# Fitting a minibinder to receptor-type tyrosine-protein phosphatase S

A methionine lies exposed on a strand of our target, offering a flexible, oily side chain right beside a charged lysine. It belongs to a fibronectin type-III domain of human receptor-type tyrosine-protein phosphatase S, which we approach with a 92-residue minibinder. Every structure and binding outcome here is a prediction, with no affinity measurements behind it.

The target: SPKNFKVKMIMKTSVLLSWEFPDNYNSPTPYKIQYNGLTLDVDGRTTKKLITHLKPHTFYNFVLTNRGSSLGGLQQTVTAWTAFN

The starting binder: PPAEALDNSIAEMRAIARIMEKLLRLLEEAQREGLSPEEIRERKARRGFAAPPDADLSLAEQIREARRDLRDYRRALRRALRRAGLSEEEAQ

Computed backbone of the complex, before any changes:
């Protein structure tokens, strides 16, 4: 599972999210990021995702989880206010 | 993935690299100018950025990590451009 899910940078209509590979990176799994009722699939071999088409000066809650895990996909949550336009 | 999705992926990677470059430049300015954490937050705000404090890393460590991160990401972008048949110059 990924670790250290964080907001790397916040802009007016986008947010750059980042995380780190697990310590034992031999079997990457696919992830998903959920926000505002949407789900965005991400490749388990990536460490960054740019979330676009956000409203300026708006609060968002982002949840990172394993796509296929029902039992214990780590859930990590970060929040952000997008920048003022 | 479809060809449209591949093109969007390259565009996203370019956008991410530019964001990482802007962050690195700001951090390097902060170090050179001796900015306080409050001054760094204010400069970020004026440039349309906001981010939570990085309590785990010193400014020097943040810069070192940002440089490595950008180098690695530019390598990934270069590989993606080669798969799409584009030159390194177009990656800049």
């Amino acid at each position: 599972s990924p670790k250290n899910f964080k907001v790397k940078m916040i802009m007016k209509t986008s947010v750059l999210l980042s995380w780190e590979f697990p310590d034992n990176y031999n079997s990457p799994t696919p992830y998903k990021i959920q926000y505002n009722g949407l789900t965005l699939d991400v490749d388990g071999r990536t460490t960054k995702k740019l979330i676009t088409h956000l409203k300026p000066h708006t609060f968002y809650n982002f949840v990172l989880t394993n796509r296929g895990s029902s039992l214990g996909g780590l859930q990590q949550t970060v929040t952000a206010w997008t920048a003022f336009n | 993935p479809p060809a449209e999705a591949l093109d969007n992926s390259i565009a996203e990677m370019r956008a991410i690299a530019r964001i990482m470059e802007k962050l690195l430049r700001l951090l390097e300015e902060a170090q050179r100018e001796g900015l306080s954490p409050e001054e760094i937050r204010e400069r970020k705000a004026r440039r349309g950025f906001a981010a939570p404090p990085d309590a785990d890393l010193s400014l020097a460590e943040q810069i070192r990590e940002a440089r490595r991160d950008l180098r690695d990401y530019r390598r990934a972008l270069r590989r993606a451009l080669r798969r799409a048949g584009l030159s390194e110059e177009e990656a800049q």

On the binder's first helix, Ile16, Ile19 and Leu23 together cover a hydrophobic patch made of target Met9, Met11, Leu16 and Leu50. A binder loop runs alongside target Ile10, and acidic binder residues pair with target lysines. Each design adds mutations to the running best, which for now is this starting binder.

## 1. Phe49 to Leu, Tyr73 to Met

Binder Phe49, in the loop, rests on target Met9 and Met11, while Tyr73, on the third helix, leans on target Lys48. With both replaced, the design comes out ahead in the prediction and becomes the running best.

Leu49 keeps both methionine contacts, and Met73 has no lasting partner. Binder Met20 moves from target Lys48 to Lys8, which also gains a salt bridge from binder Glu65. That rearrangement may help, but we cannot credit either mutation alone.

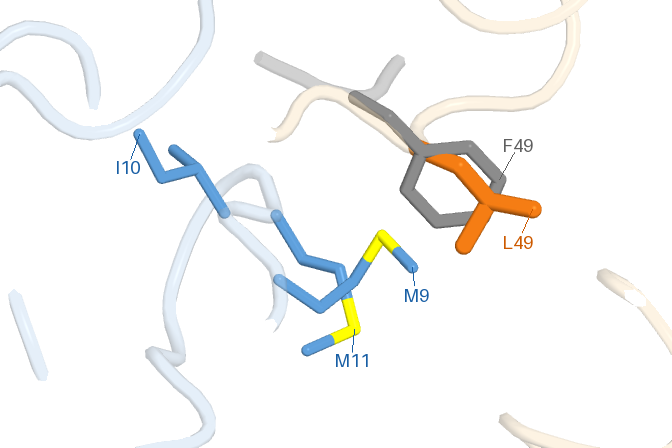
Phe49 to Leu, with the old side chain gray, the new one orange, and target Met9, Ile10 and Met11 blue. The close-ups each come from a single predicted structure, whose polar contacts are dashed; the discussion ignores those that don't recur across predictions.

## 2. Glu12 to Trp, Ala51 to Tyr

Binder Glu12 forms a salt bridge with target Lys49 and a hydrogen bond to the backbone of target Leu50. Ala51 only grazes target Lys8 and Met9. This design is far less likely to bind, by the model, and has no reliable placement. Losing the carboxylate is a plausible cause, though either bulky ring could also be hard to accommodate.

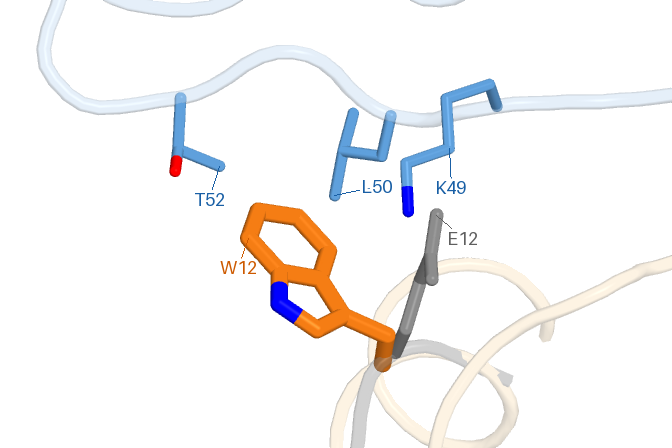
Glu12 to Trp, overlaid on the earlier pose, with target Lys49, Leu50 and Thr52.

## 3. Ile16 to Val, Ile19 to Thr

Binder Ile16 sits against target Leu16, Lys48 and Leu50, and Ile19 against target Met9, Met11 and Leu50. The prediction puts the pair far behind, with no trustworthy pose. Both side chains shrink and one turns polar, so they probably cover the hydrophobic patch less well.

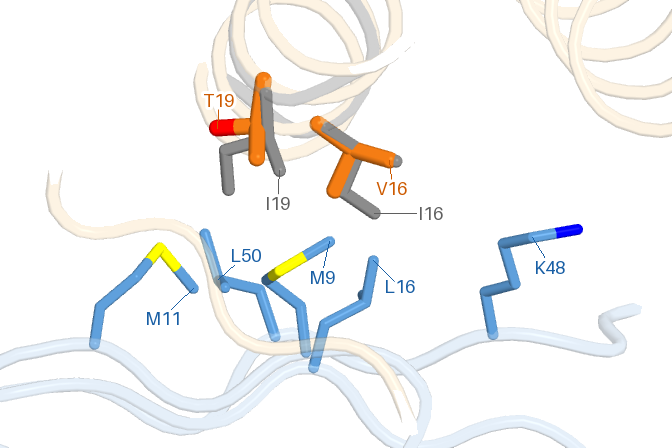
Ile16 to Val and Ile19 to Thr, overlaid on the earlier pose, with target Met9, Met11, Leu16, Lys48 and Leu50.

## 4. Met20 to Glu, Asp69 to Tyr

Binder Met20 lies along target Lys8, and Asp69 makes salt bridges with target Lys8 and Lys48. By the model, binding becomes much less likely.

The binder shifts, its N-terminal end reaching target Phe21 and Arg45. Glu20 makes only glancing contact, while Tyr69 lies on target Lys8, Leu16 and Lys48. That packing may not repay the lost salt bridges and the cost of a charge beside the patch.

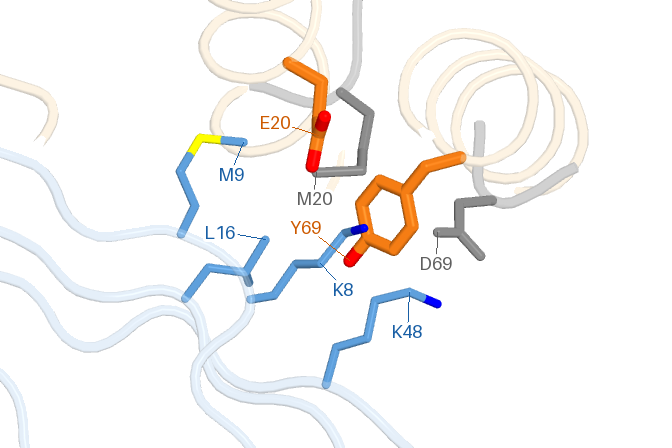
Asp69 to Tyr and Met20 to Glu, with target Lys8, Met9, Leu16 and Lys48.

## 5. Asp54 to Arg

Asp54, in the binder's loop, has no regular contact with the target. The arginine version comes out behind in the prediction. Its positive charge lands near target Lys6 and Lys8, which suggests repulsion. Even a position without a partner can sit within reach of the target's charges.

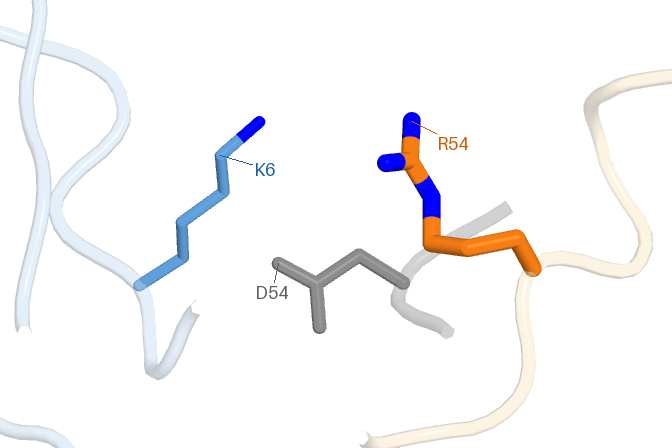
Asp54 to Arg near target Lys6, with the old binder overlaid on the new pose.

## 6. Ala50 to Asp

Binder Ala50 shares a backbone-to-backbone hydrogen bond with target Ile10. This lone mutation leaves the design far less likely to bind, by the model, and its placement is uncertain. Aspartate has the same backbone groups, but such a bond holds the chains close, perhaps too close for a larger, charged side chain.

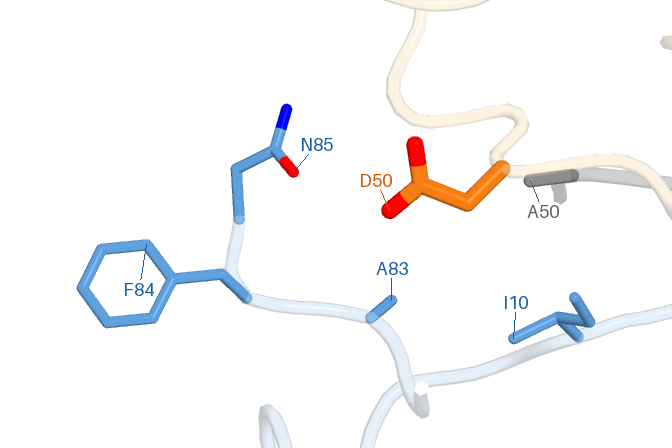
Ala50 to Asp, with target Ile10, Ala83, Phe84 and Asn85.

## 7. Glu12 to Asp, Ile19 to Phe, Ala51 to Phe

Binder Glu12 pairs with target Lys49, Ile19 covers the target methionines and Leu50, and Ala51 brushes target Lys8 and Met9. In the prediction, this design falls far behind and finds no dependable pose. Aspartate may lack the reach of glutamate, or the rings may crowd the interface; we cannot separate these effects.

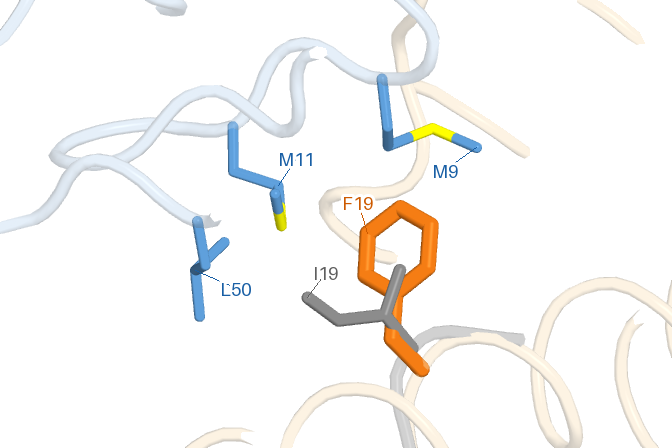
Ile19 to Phe, overlaid on the earlier pose, with target Met9, Met11 and Leu50.

## 8. Ile16 to Leu, Glu65 to Leu

Binder Ile16 nestles among target Leu16, Lys48 and Leu50, while Glu65 pairs with target Lys8. The model rates binding far less likely and cannot place the binder reliably. Leucine cannot form the salt bridge, and at position 16 it moves the side chain's branch point. Either change could matter.

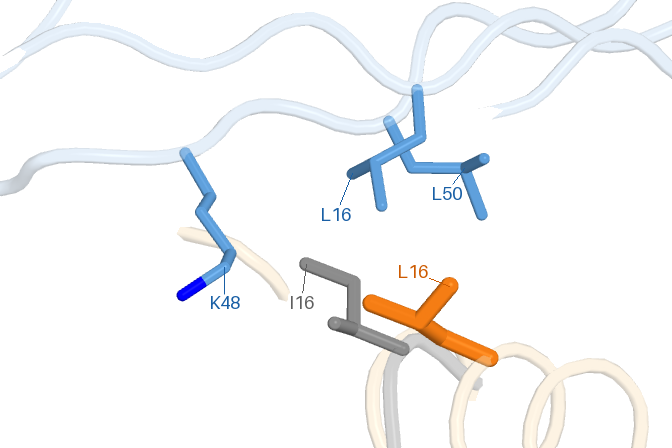
Ile16 to Leu, with target Leu16, Lys48 and Leu50.

## 9. Leu49 to Phe, Ala50 to Ile, Asp69 to Ser

Binder Leu49 touches target Met9 and Met11, Ala50 bonds to target Ile10, and Asp69 bridges target Lys8 and Lys48. The combination comes out far behind in the prediction, without a settled pose. The starting binder accommodates Phe49, so suspicion falls more on bulk at position 50 or the missing acid.

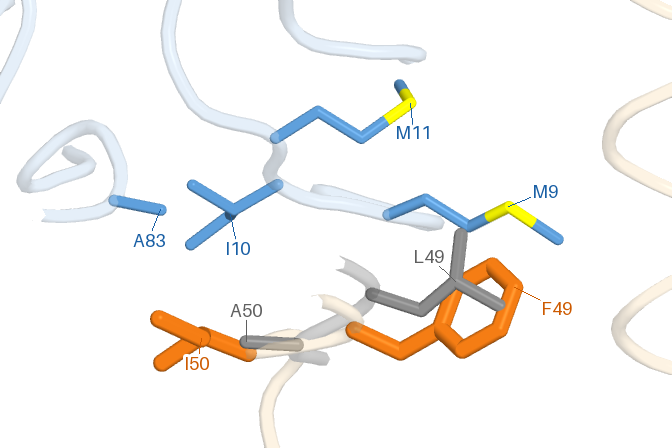
Ala50 to Ile and Leu49 to Phe, with target Met9, Ile10, Met11 and Ala83.

## 10. Leu23 to Val, Asp54 to Asn, Glu65 to Asp

Binder Leu23 meets target Met9, Asp54 has no stable partner, and Glu65 reaches target Lys8. Together, these conservative mutations make binding much less likely, by the model. No reliable structure shows why, though shorter side chains and less negative charge are both candidates.

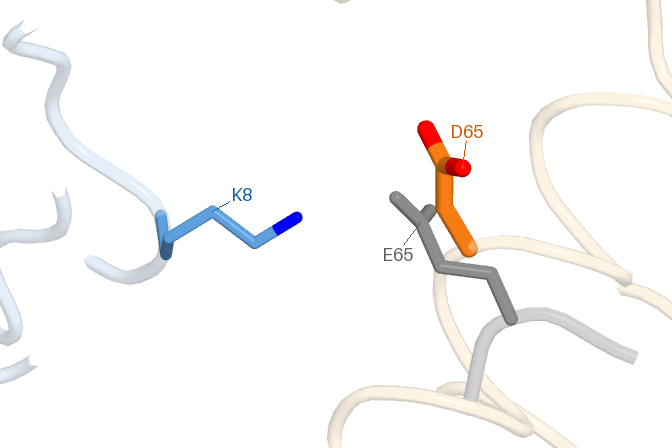
Glu65 to Asp, with target Lys8.

## 11. Ile16 to Met

Here only binder Ile16 changes, at its seat on target Leu16, Lys48 and Leu50. The design lands far behind in the prediction.

The pose shifts: Met16 keeps the target leucines but loses Lys48, which binder Met73 now touches. Methionine is also hydrophobic, so isoleucine's particular shape seems to matter. The valine and leucine designs fit that reading, although both carry other mutations.

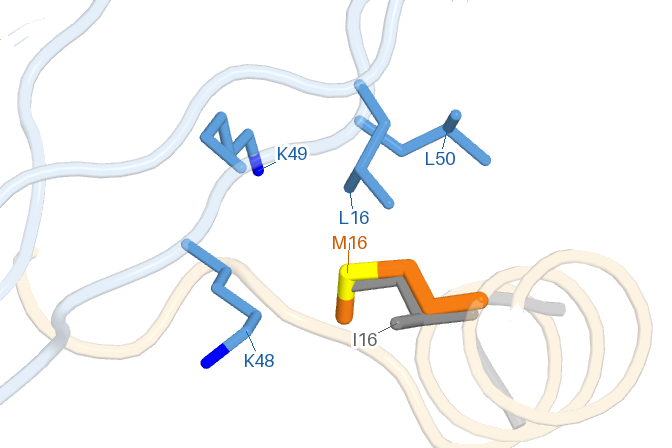
Ile16 to Met, with target Leu16, Lys48, Lys49 and Leu50.

## 12. Ile19 to Arg, Asp54 to His

Binder Ile19 presses on target Met9, Met11 and Leu50, while Asp54 makes no persistent contact. By the model, this design is far less likely to bind, and no convincing pose emerges. A charge in the hydrophobic patch is the likelier culprit, but the histidine may contribute.

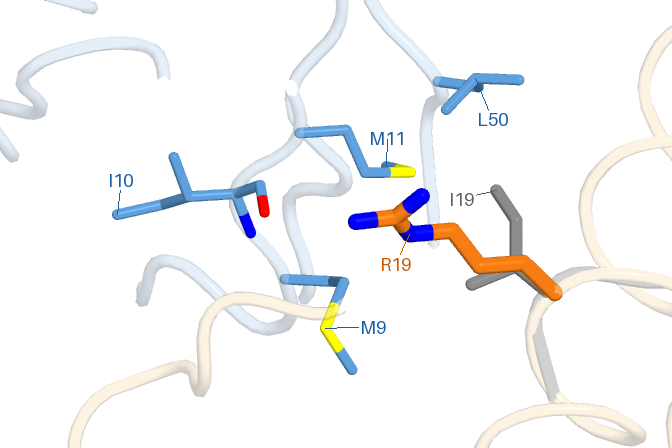
Ile19 to Arg, overlaid on the earlier pose, with target Met9, Ile10, Met11 and Leu50.

## 13. Ala50 to Asp, Asp54 to Gly, Asp69 to Leu

Binder Ala50 holds the backbone of target Ile10, Asp54 is unpaired, and Asp69 engages target Lys8 and Lys48. The prediction leaves this design far behind, its position unresolved. Asp50 is already damaging alone, so we learn little about the other mutations.

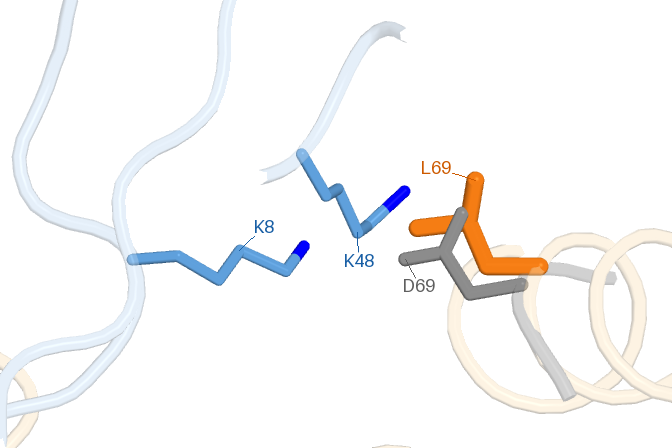
Asp69 to Leu, overlaid on the earlier pose, with target Lys8 and Lys48.

## 14. Ile16 to Val, Leu23 to Asn, Ala50 to Leu

Binder Ile16 contacts the target leucines and Lys48, Leu23 touches target Met9, and Ala50 bonds to target Ile10. Binding is far less likely, by the model, with no credible placement. Positions 16 and 50 are each sensitive alone, so we cannot judge the asparagine from this design.

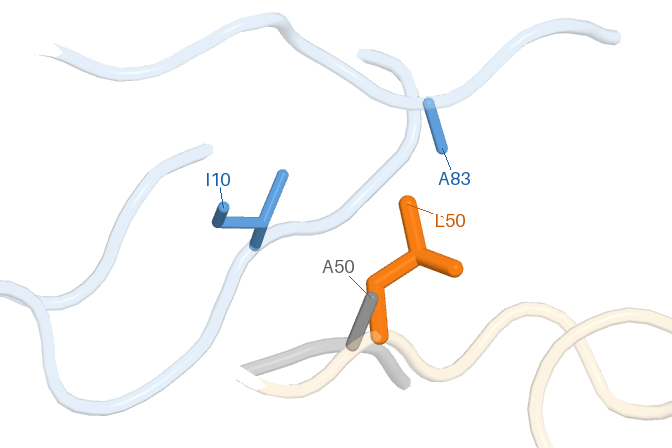
Ala50 to Leu, with target Ile10 and Ala83.

## 15. Met20 to Phe

In the running best, still design 1, binder Met20 rests on target Lys8. Phenylalanine comes out ahead in the prediction, and we carry it forward.

The ring keeps target Lys8 and adds Leu16 and Lys48, while binder Leu23 eases away from target Met9. A lysine has a hydrocarbon stem beneath its charge, and a broad ring probably covers these stems and the leucine better than methionine does.

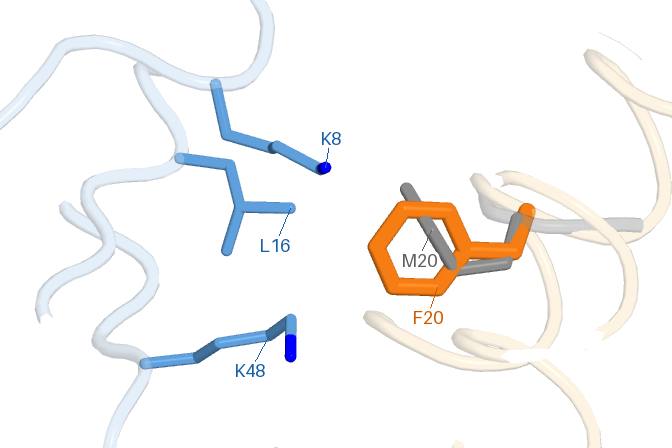
Met20 to Phe, with target Lys8, Leu16 and Lys48.

## 16. Leu23 to Asn, Gln31 to Arg, Ala76 to Lys

Binder Leu23 now only skims target Met9. Gln31 and Ala76, on the first and third helices, have no consistent target contact. This design is more likely to bind, by the model, and becomes the running best.

Asn23 sits against target Met9, Lys76 grazes target Thr46, and Arg31 stays unengaged. Elsewhere, binder Ala5 settles on target Asp41 and Val42, and binder Leu6 gains a backbone hydrogen bond with target Asp43. Target Lys48 loses its contacts with binder Ile16 and Asp69. The N-terminal gains may help, but the contacts do not reveal which mutation is responsible.

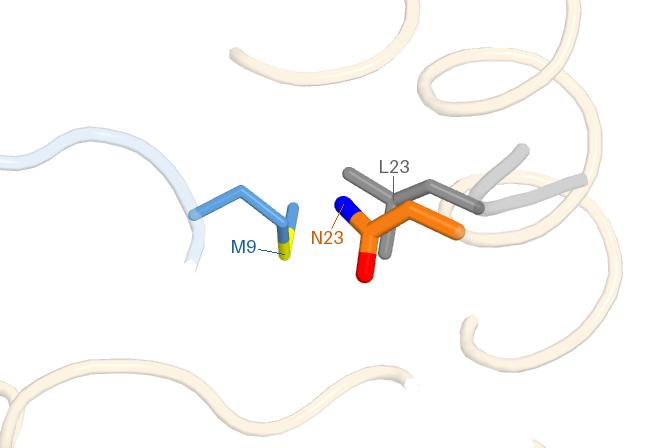
Leu23 to Asn, with target Met9.

## What this target wants

Design 16 is the overall best, far ahead of the start in the prediction and with a confidently modelled interface. It carries Met20 to Phe, Leu23 to Asn, Gln31 to Arg, Phe49 to Leu, Tyr73 to Met and Ala76 to Lys.

Its sequence: PPAEALDNSIAEMRAIARIFEKNLRLLEEARREGLSPEEIRERKARRGLAAPPDADLSLAEQIREARRDLRDMRRKLRRALRRAGLSEEEAQ

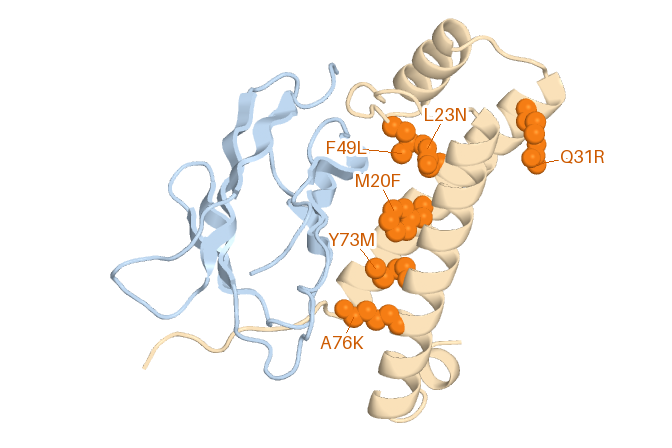
The whole final complex, with the target pale blue, the binder pale orange, and side chains that differ from the start as orange spheres.

The predictions favor a hydrophobic center with a specific shape: isoleucines at binder positions 16 and 19 over the target's leucines and methionines, and phenylalanine at 20 across target Lys8, Leu16 and Lys48. They also favor a small residue, alanine, at binder position 50, where the backbone meets target Ile10.

Around that center, they favor acids facing lysines: binder Glu12 with target Lys49, Glu65 with target Lys6 and Lys8, and Asp69 with target Lys8. Support for these acids and Ile19 is less direct, since none is mutated alone.

By the model, a binder should avoid reshaped isoleucines, charge in the hydrophobic center, bulk or charge at position 50, loss of the pairing acids, and positive charge near target Lys6 and Lys8.